Single and paired changes to a minibinder against a MarR family regulator

The binder covered a mostly helical surface, edged by a loop and a strand, on a MarR family DNA-binding transcriptional regulator from Alphaproteobacteria. Every structure here was predicted and every binding outcome inferred from those predictions, with nothing measured.

Target sequence: MTDRLLLEEFLPYRLVRASELVSRRFAARYRAAYGISRSEWRTFAILGQLQRTTATEIGRQSTMHKTKVSRAVASLETRGWLTRHVDEVDRRIEWLTLTASGAKVYAELAELARSFQKELADELGPDAAAALDKSLGAVEARFSVTQA

Starting binder, 85 residues: MSARSRELYARIAESLGGSVGAEDFTALAVLIYYVDRIERGVDPEKYARELRELIREDREQLRRLAEQSPAVRELMERARRALAR

Modelled complex:
Amino acid sequence: MTDRLLLEEFLPYRLVRASELVSRRFAARYRAAYGISRSEWRTFAILGQLQRTTATEIGRQSTMHKTKVSRAVASLETRGWLTRHVDEVDRRIEWLTLTASGAKVYAELAELARSFQKELADELGPDAAAALDKSLGAVEARFSVTQA
Amino acid sequence: MSARSRELYARIAESLGGSVGAEDFTALAVLIYYVDRIERGVDPEKYARELRELIREDREQLRRLAEQSPAVRELMERARRALAR
């Protein structure tokens, strides 16, 4: 009876489940507003934050497989929200930037994300939100080699 | 991306609208991108490989979408011709 591992109490499993629950709620918002997938949202959010980057850097920051990143970039380019440019000095480098349309969509998605973040904190309540933030910070600090 | 490919994307978005989910639109947008790259000769061997893999992985999804939209059927025919090069 007590021989079994209770996954609901196993921290790695719990973190994945909690992330999925929270992310699913936000995904409903951007799916409704723009019809984009989670991979597209994650890719687009990183590009908008950095303003100019590469698919390799997006993969590194998101921990997404390069195939998922490549397809998200392709889709966002088809939508007309990003463009790519080969570096004039090192042709192995392909820069991604937002188009004018992409910048507008990004600003709207960023506001949607900020609104969601505030709503989530309110639903959790100030004590739970603060405790969660502190605990996540402790995990990141303890297990991150490069502080980020 | 060519104007022809952007026009096809617009027709696909119009014909499918709210009847399909975000993952379906993503798959079609990627497929358009790969076909457009092959047709324009931009790294065509790479994108032909990517296109074959996408079609193999998403065969049932693409078949169902093609049943719903003549524009998707047109895209699949373009994909077939692009791969025959």

The binder's second helix lay across the target helix running through R71 to R79, reaching target R31 and E40 at one end and R84 at the other. Each variant was compared with the reference, the best design up to that point.

The first change was F25R, in binder helix 2, where the phenylalanine had only grazed target G35 and R79. Introducing it raised the predicted affinity greatly. The arginine settled against G35, and a flexible polar side chain probably suited this rim better than a poorly buried ring. This variant became the reference.

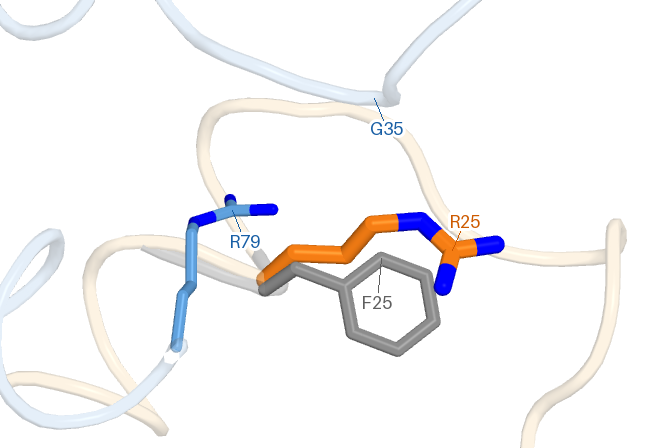
F25R beside target G35 and R79, with the old side chain gray, the new one orange and target residues blue. In every panel, a dashed line is a polar contact in that particular model; only those that persist from model to model count as bonds in the text.

A29K replaced a helix 2 alanine that rested on target S75 and T78 and made a backbone hydrogen bond to T78. With lysine there, the expected affinity fell sharply. The complex could not be modelled with confidence, perhaps because a long side chain had no room between the helices.

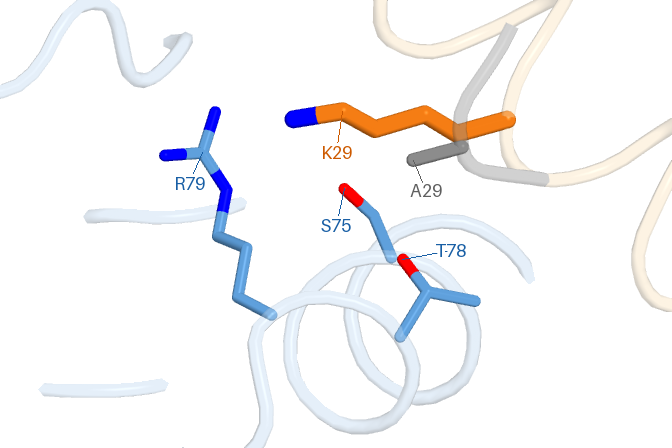
A29K with target S75, T78 and R79.

Y33G removed a helix 2 ring that lay against target A74 and E77 and hydrogen bonded to E77 and R84. The modelled interface afterwards was plausibly far less stable. Glycine made only a backbone hydrogen bond to target T78, and added packing by binder I32, Y34 and R37 apparently could not replace the tyrosine. Glycine may also have weakened the helix.

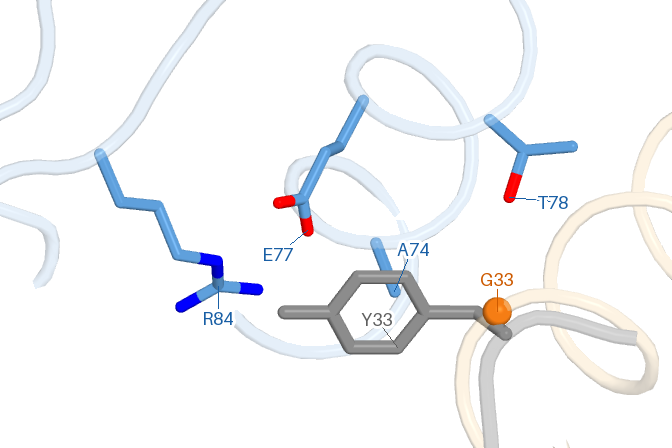
Y33G with target A74, E77, T78 and R84.

Y34Q and E53Y came together. Binder Y34 in helix 2 had brushed target S70, R71 and A74, and E53 in helix 3 had brushed R71. With both introduced, we saw much looser predicted binding. No reliable binding arrangement emerged, and the damage could not be assigned to either change.

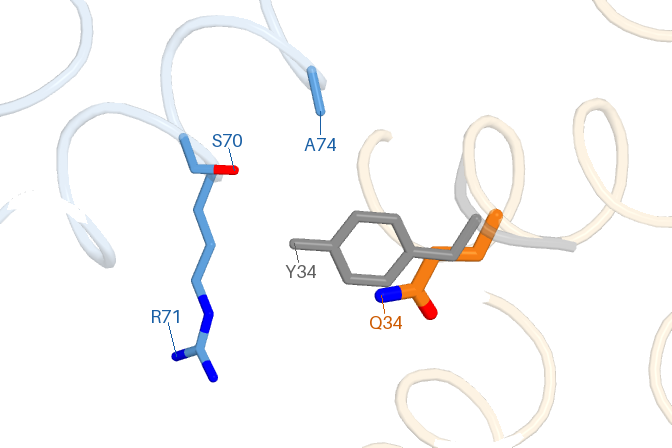
Y34Q with target S70, R71 and A74.

R25M exchanged the arginine resting on target G35 for an uncharged chain. Introducing it lowered the computed affinity. Methionine left G35 and scarcely reached target R79. Together with the original phenylalanine, this suggested that hydrophobic side chains suited the position less well.

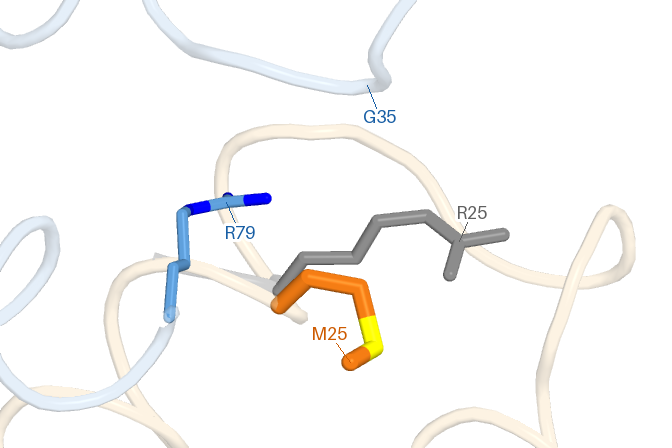
R25M with target G35 and R79.

A22Y and A29N enlarged two helix 2 alanines, the first touching target R31, G35 and I36, the second S75 and T78. When the binder carried both, its predicted affinity fell steeply. Y22 hydrogen bonded to target R31 and N29 to S75, but binder E23 lost its salt bridge to R31, and R25 and V30 each lost some packing. The extra bulk may have displaced the helix, though neither change was tested alone.

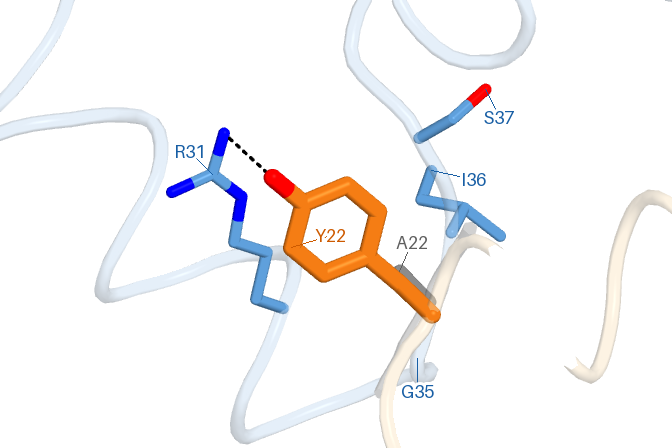
A22Y with target R31, G35, I36 and S37.

T26N altered a helix 2 threonine that both contacted and hydrogen bonded to target E40. The resulting interface was predicted to be less stable. Asparagine still touched E40 but bonded to target S75 instead, and binder R25 left target G35. The short hydroxyl side chain seemed better placed for the E40 carboxylate.

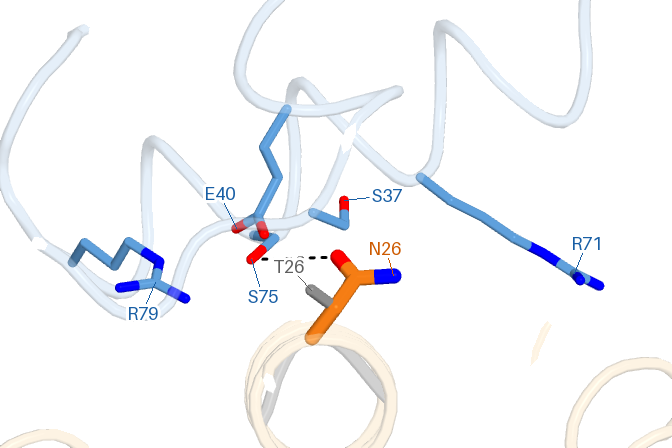
T26N with target S37, E40, R71, S75 and R79.

E23W replaced the helix 2 glutamate that formed a salt bridge with target R31. On introducing it, we saw looser modelled binding. Tryptophan found no lasting partner, so the likely cost was a charge pair given up for an unused hydrophobic ring.

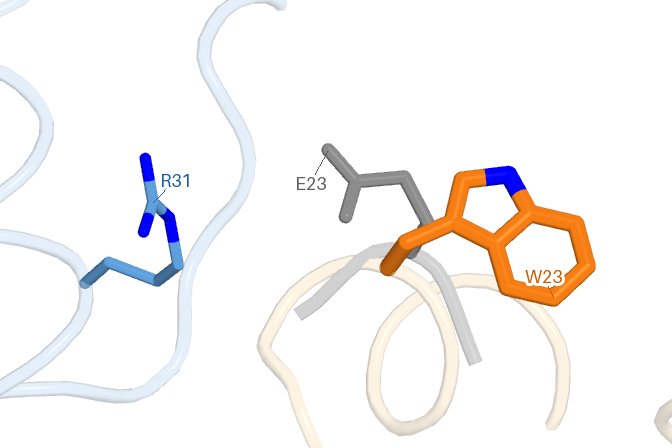
E23W with target R31.

V30I added one carbon to a helix 2 valine seated against target R71 and S75. Introducing it lowered the predicted affinity greatly. Isoleucine touched the same residues, so the contacts did not explain the loss, although a space too tight for the extra carbon would.

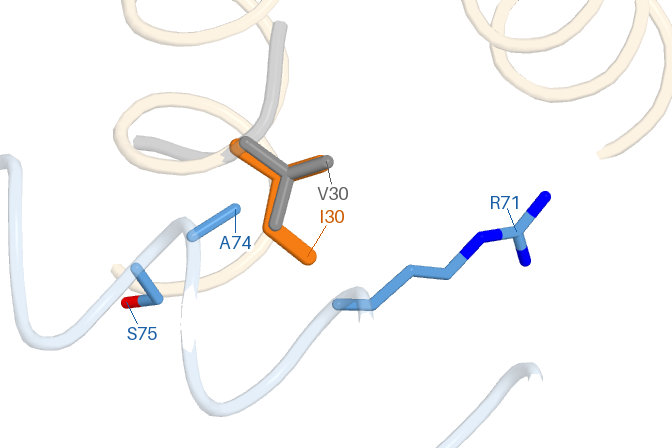
V30I with target R71, A74 and S75.

V30I was then paired with M1L, at the binder's N-terminus, where methionine touched target T78. With the binder carrying this pair, expected affinity fell far below the reference. Both positions kept their partners, while binder R25 lost target G35. Since V30I alone had been so costly, the effect of leucine remained unclear.

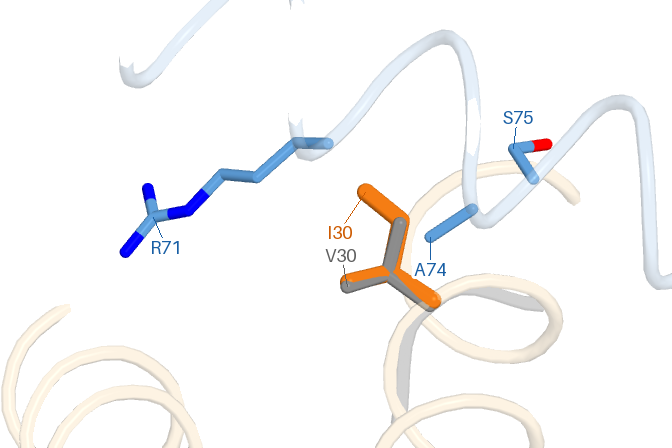
V30I in the paired variant, with target R71, A74 and S75.

E53Q and S69N changed a helix 3 glutamate at the fringe of target R71 and a binder loop serine with no persistent target contact. The modelled interface was plausibly more stable, and both changes entered the reference. Neither new residue gained a partner, but binder I32 met target T78, and R25 moved from target G35 to R79 despite their like charges. The benefit may have been indirect, and neither change could be credited alone.

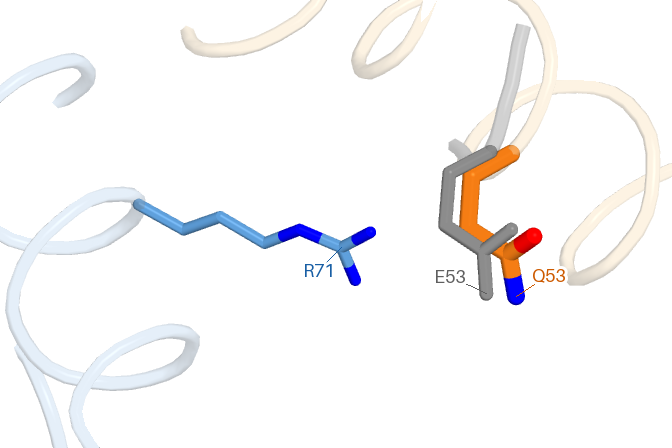
E53Q with target R71.

M76L changed a helix 4 methionine that had no regular contact with the target. With it introduced, predicted binding stayed about level. Leucine also made no contact, and probably served as an equivalent hydrophobic residue. The reference kept M76.

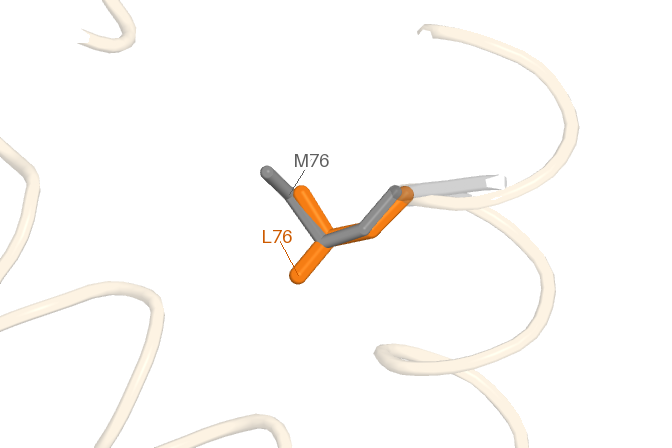
M76L, with no target residue close enough to draw.

Q53I replaced the recently adopted glutamine, which just reached target R71. Introducing it lowered the computed affinity. Isoleucine touched R71 just as lightly, leaving the result unexplained by contacts. A branched hydrophobic residue may have suited this helical site poorly.

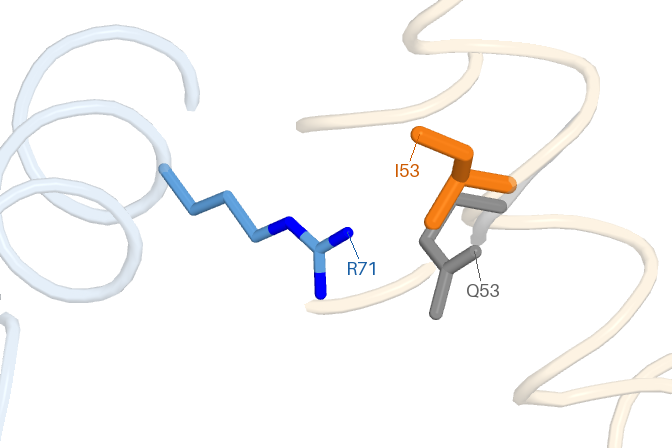
Q53I with target R71.

R25Y and A29N altered the arginine now lying against target R79 and the alanine on target S75 and T78. When the binder carried both, predicted affinity dropped sharply, and no dependable complex was obtained. The changes were not separated, but every variant enlarging position 29 had fared very badly, which pointed to crowding there.

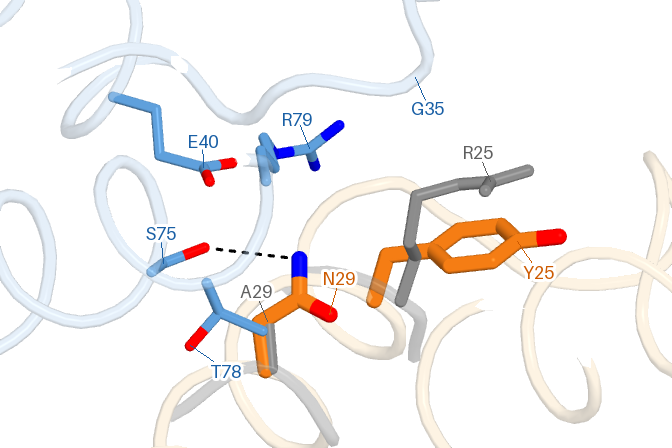
A29N and R25Y with target G35, E40, S75, T78 and R79.

Y33Q revisited the tyrosine that spanned target A74, E77 and R84. The interface after this change was predicted to be much less stable. Glutamine still touched A74 and E77 and hydrogen bonded to T78, but the bonds to E77 and R84 vanished, and binder Y9 and R25 left target R79. As with glycine, the ring's surface and the hydroxyl's reach were probably missed.

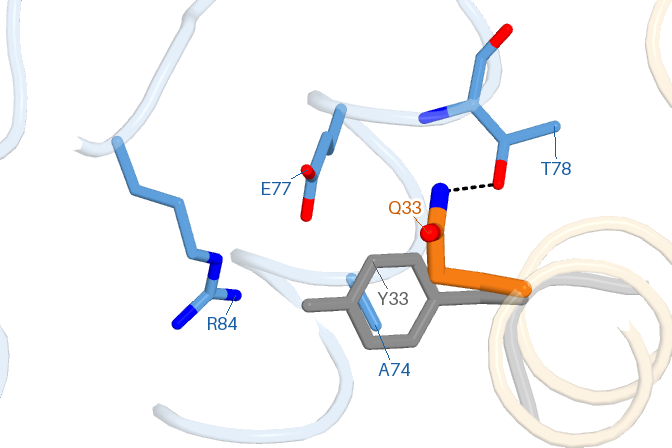
Y33Q with target A74, E77, T78 and R84.

D58Y replaced a helix 3 aspartate that made no sustained target contact. On introducing it, we saw tighter predicted binding, and the variant became the reference. Tyrosine did not engage the target either. The like-charge approach of binder R25 to target R79 disappeared, but so did binder E23's salt bridge to R31 and A22's contact with G35. The contacts gave no clear explanation, and an effect on the binder's own fold was possible.

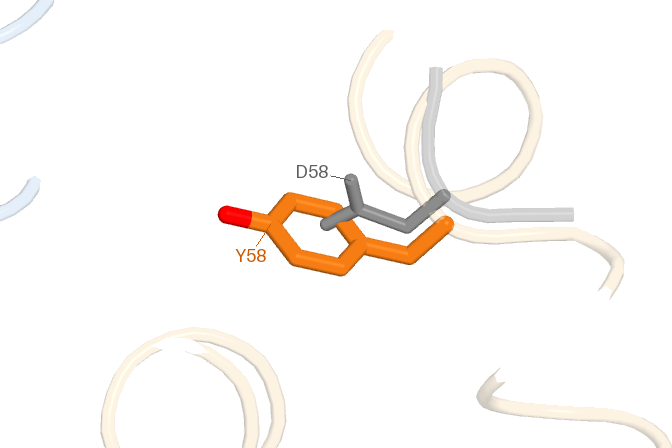
D58Y, with no target residue near enough to show.

R37K changed a helix 2 arginine that sat near the similarly charged target R84. Introducing it left the expected affinity about the same. Lysine made no consistent target contact, suggesting that the repulsion had cost little. R37 stayed.

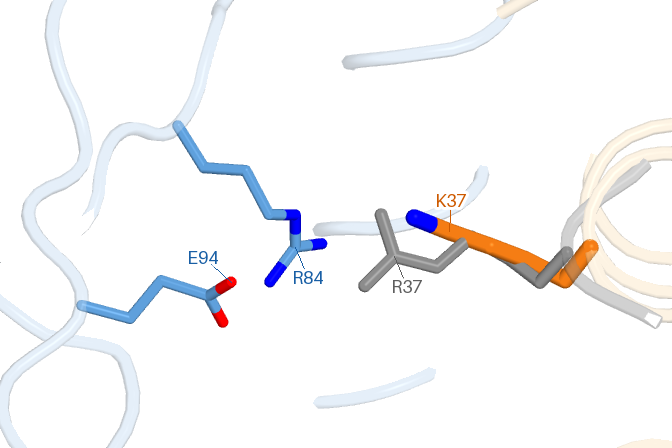
R37K with target R84 and E94.

Y9F removed the hydroxyl from a helix 1 tyrosine lying on target T78 and R79. With phenylalanine there, predicted affinity held roughly steady. The ring kept both contacts, so the hydroxyl appeared dispensable. The reference retained Y9.

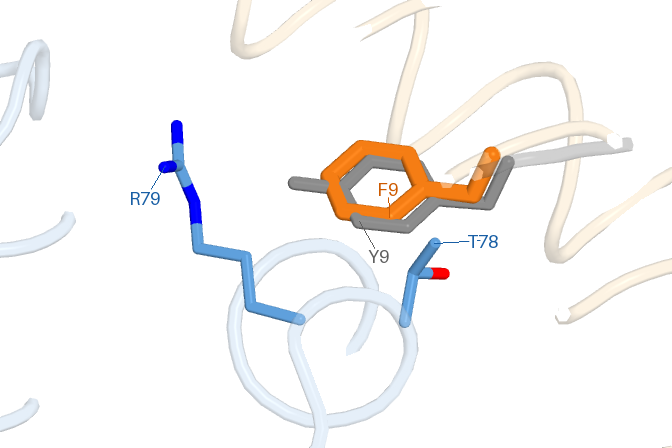
Y9F with target T78 and R79.

The best design was the D58Y variant, which also carried F25R, E53Q and S69N. Its interface was modelled with confidence, and its predicted binding was far better than that of the starting binder.

Final sequence: MSARSRELYARIAESLGGSVGAEDRTALAVLIYYVDRIERGVDPEKYARELRQLIREYREQLRRLAEQNPAVRELMERARRALAR

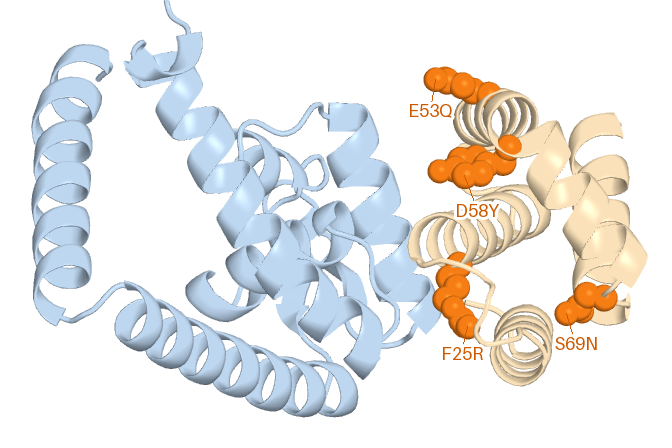
The final complex, with the target pale blue, the binder pale orange and side chains that differ from the start as orange spheres.

Against this target, the predictions favored a closely fitted binder helix 2: threonine at 26 to hydrogen bond with target E40, alanine at 29 against S75 and T78, valine at 30 against R71 and S75, and tyrosine at 33 to reach E77 and R84. Alanine at binder 22 met target R31, I36 and S37, and was only ever replaced as part of a pair. At binder 9, either tyrosine or phenylalanine served to cover target T78 and R79.

The predicted gains came from outside that core: arginine at binder 25, glutamine at 53 together with asparagine at 69, and tyrosine at 58. The predictions favored polar residues over the hydrophobic ones tried at rim positions 23, 25 and 53. They argued against adding bulk at 29 or 30, and against trading away T26 or Y33, even for a residue that formed a new hydrogen bond.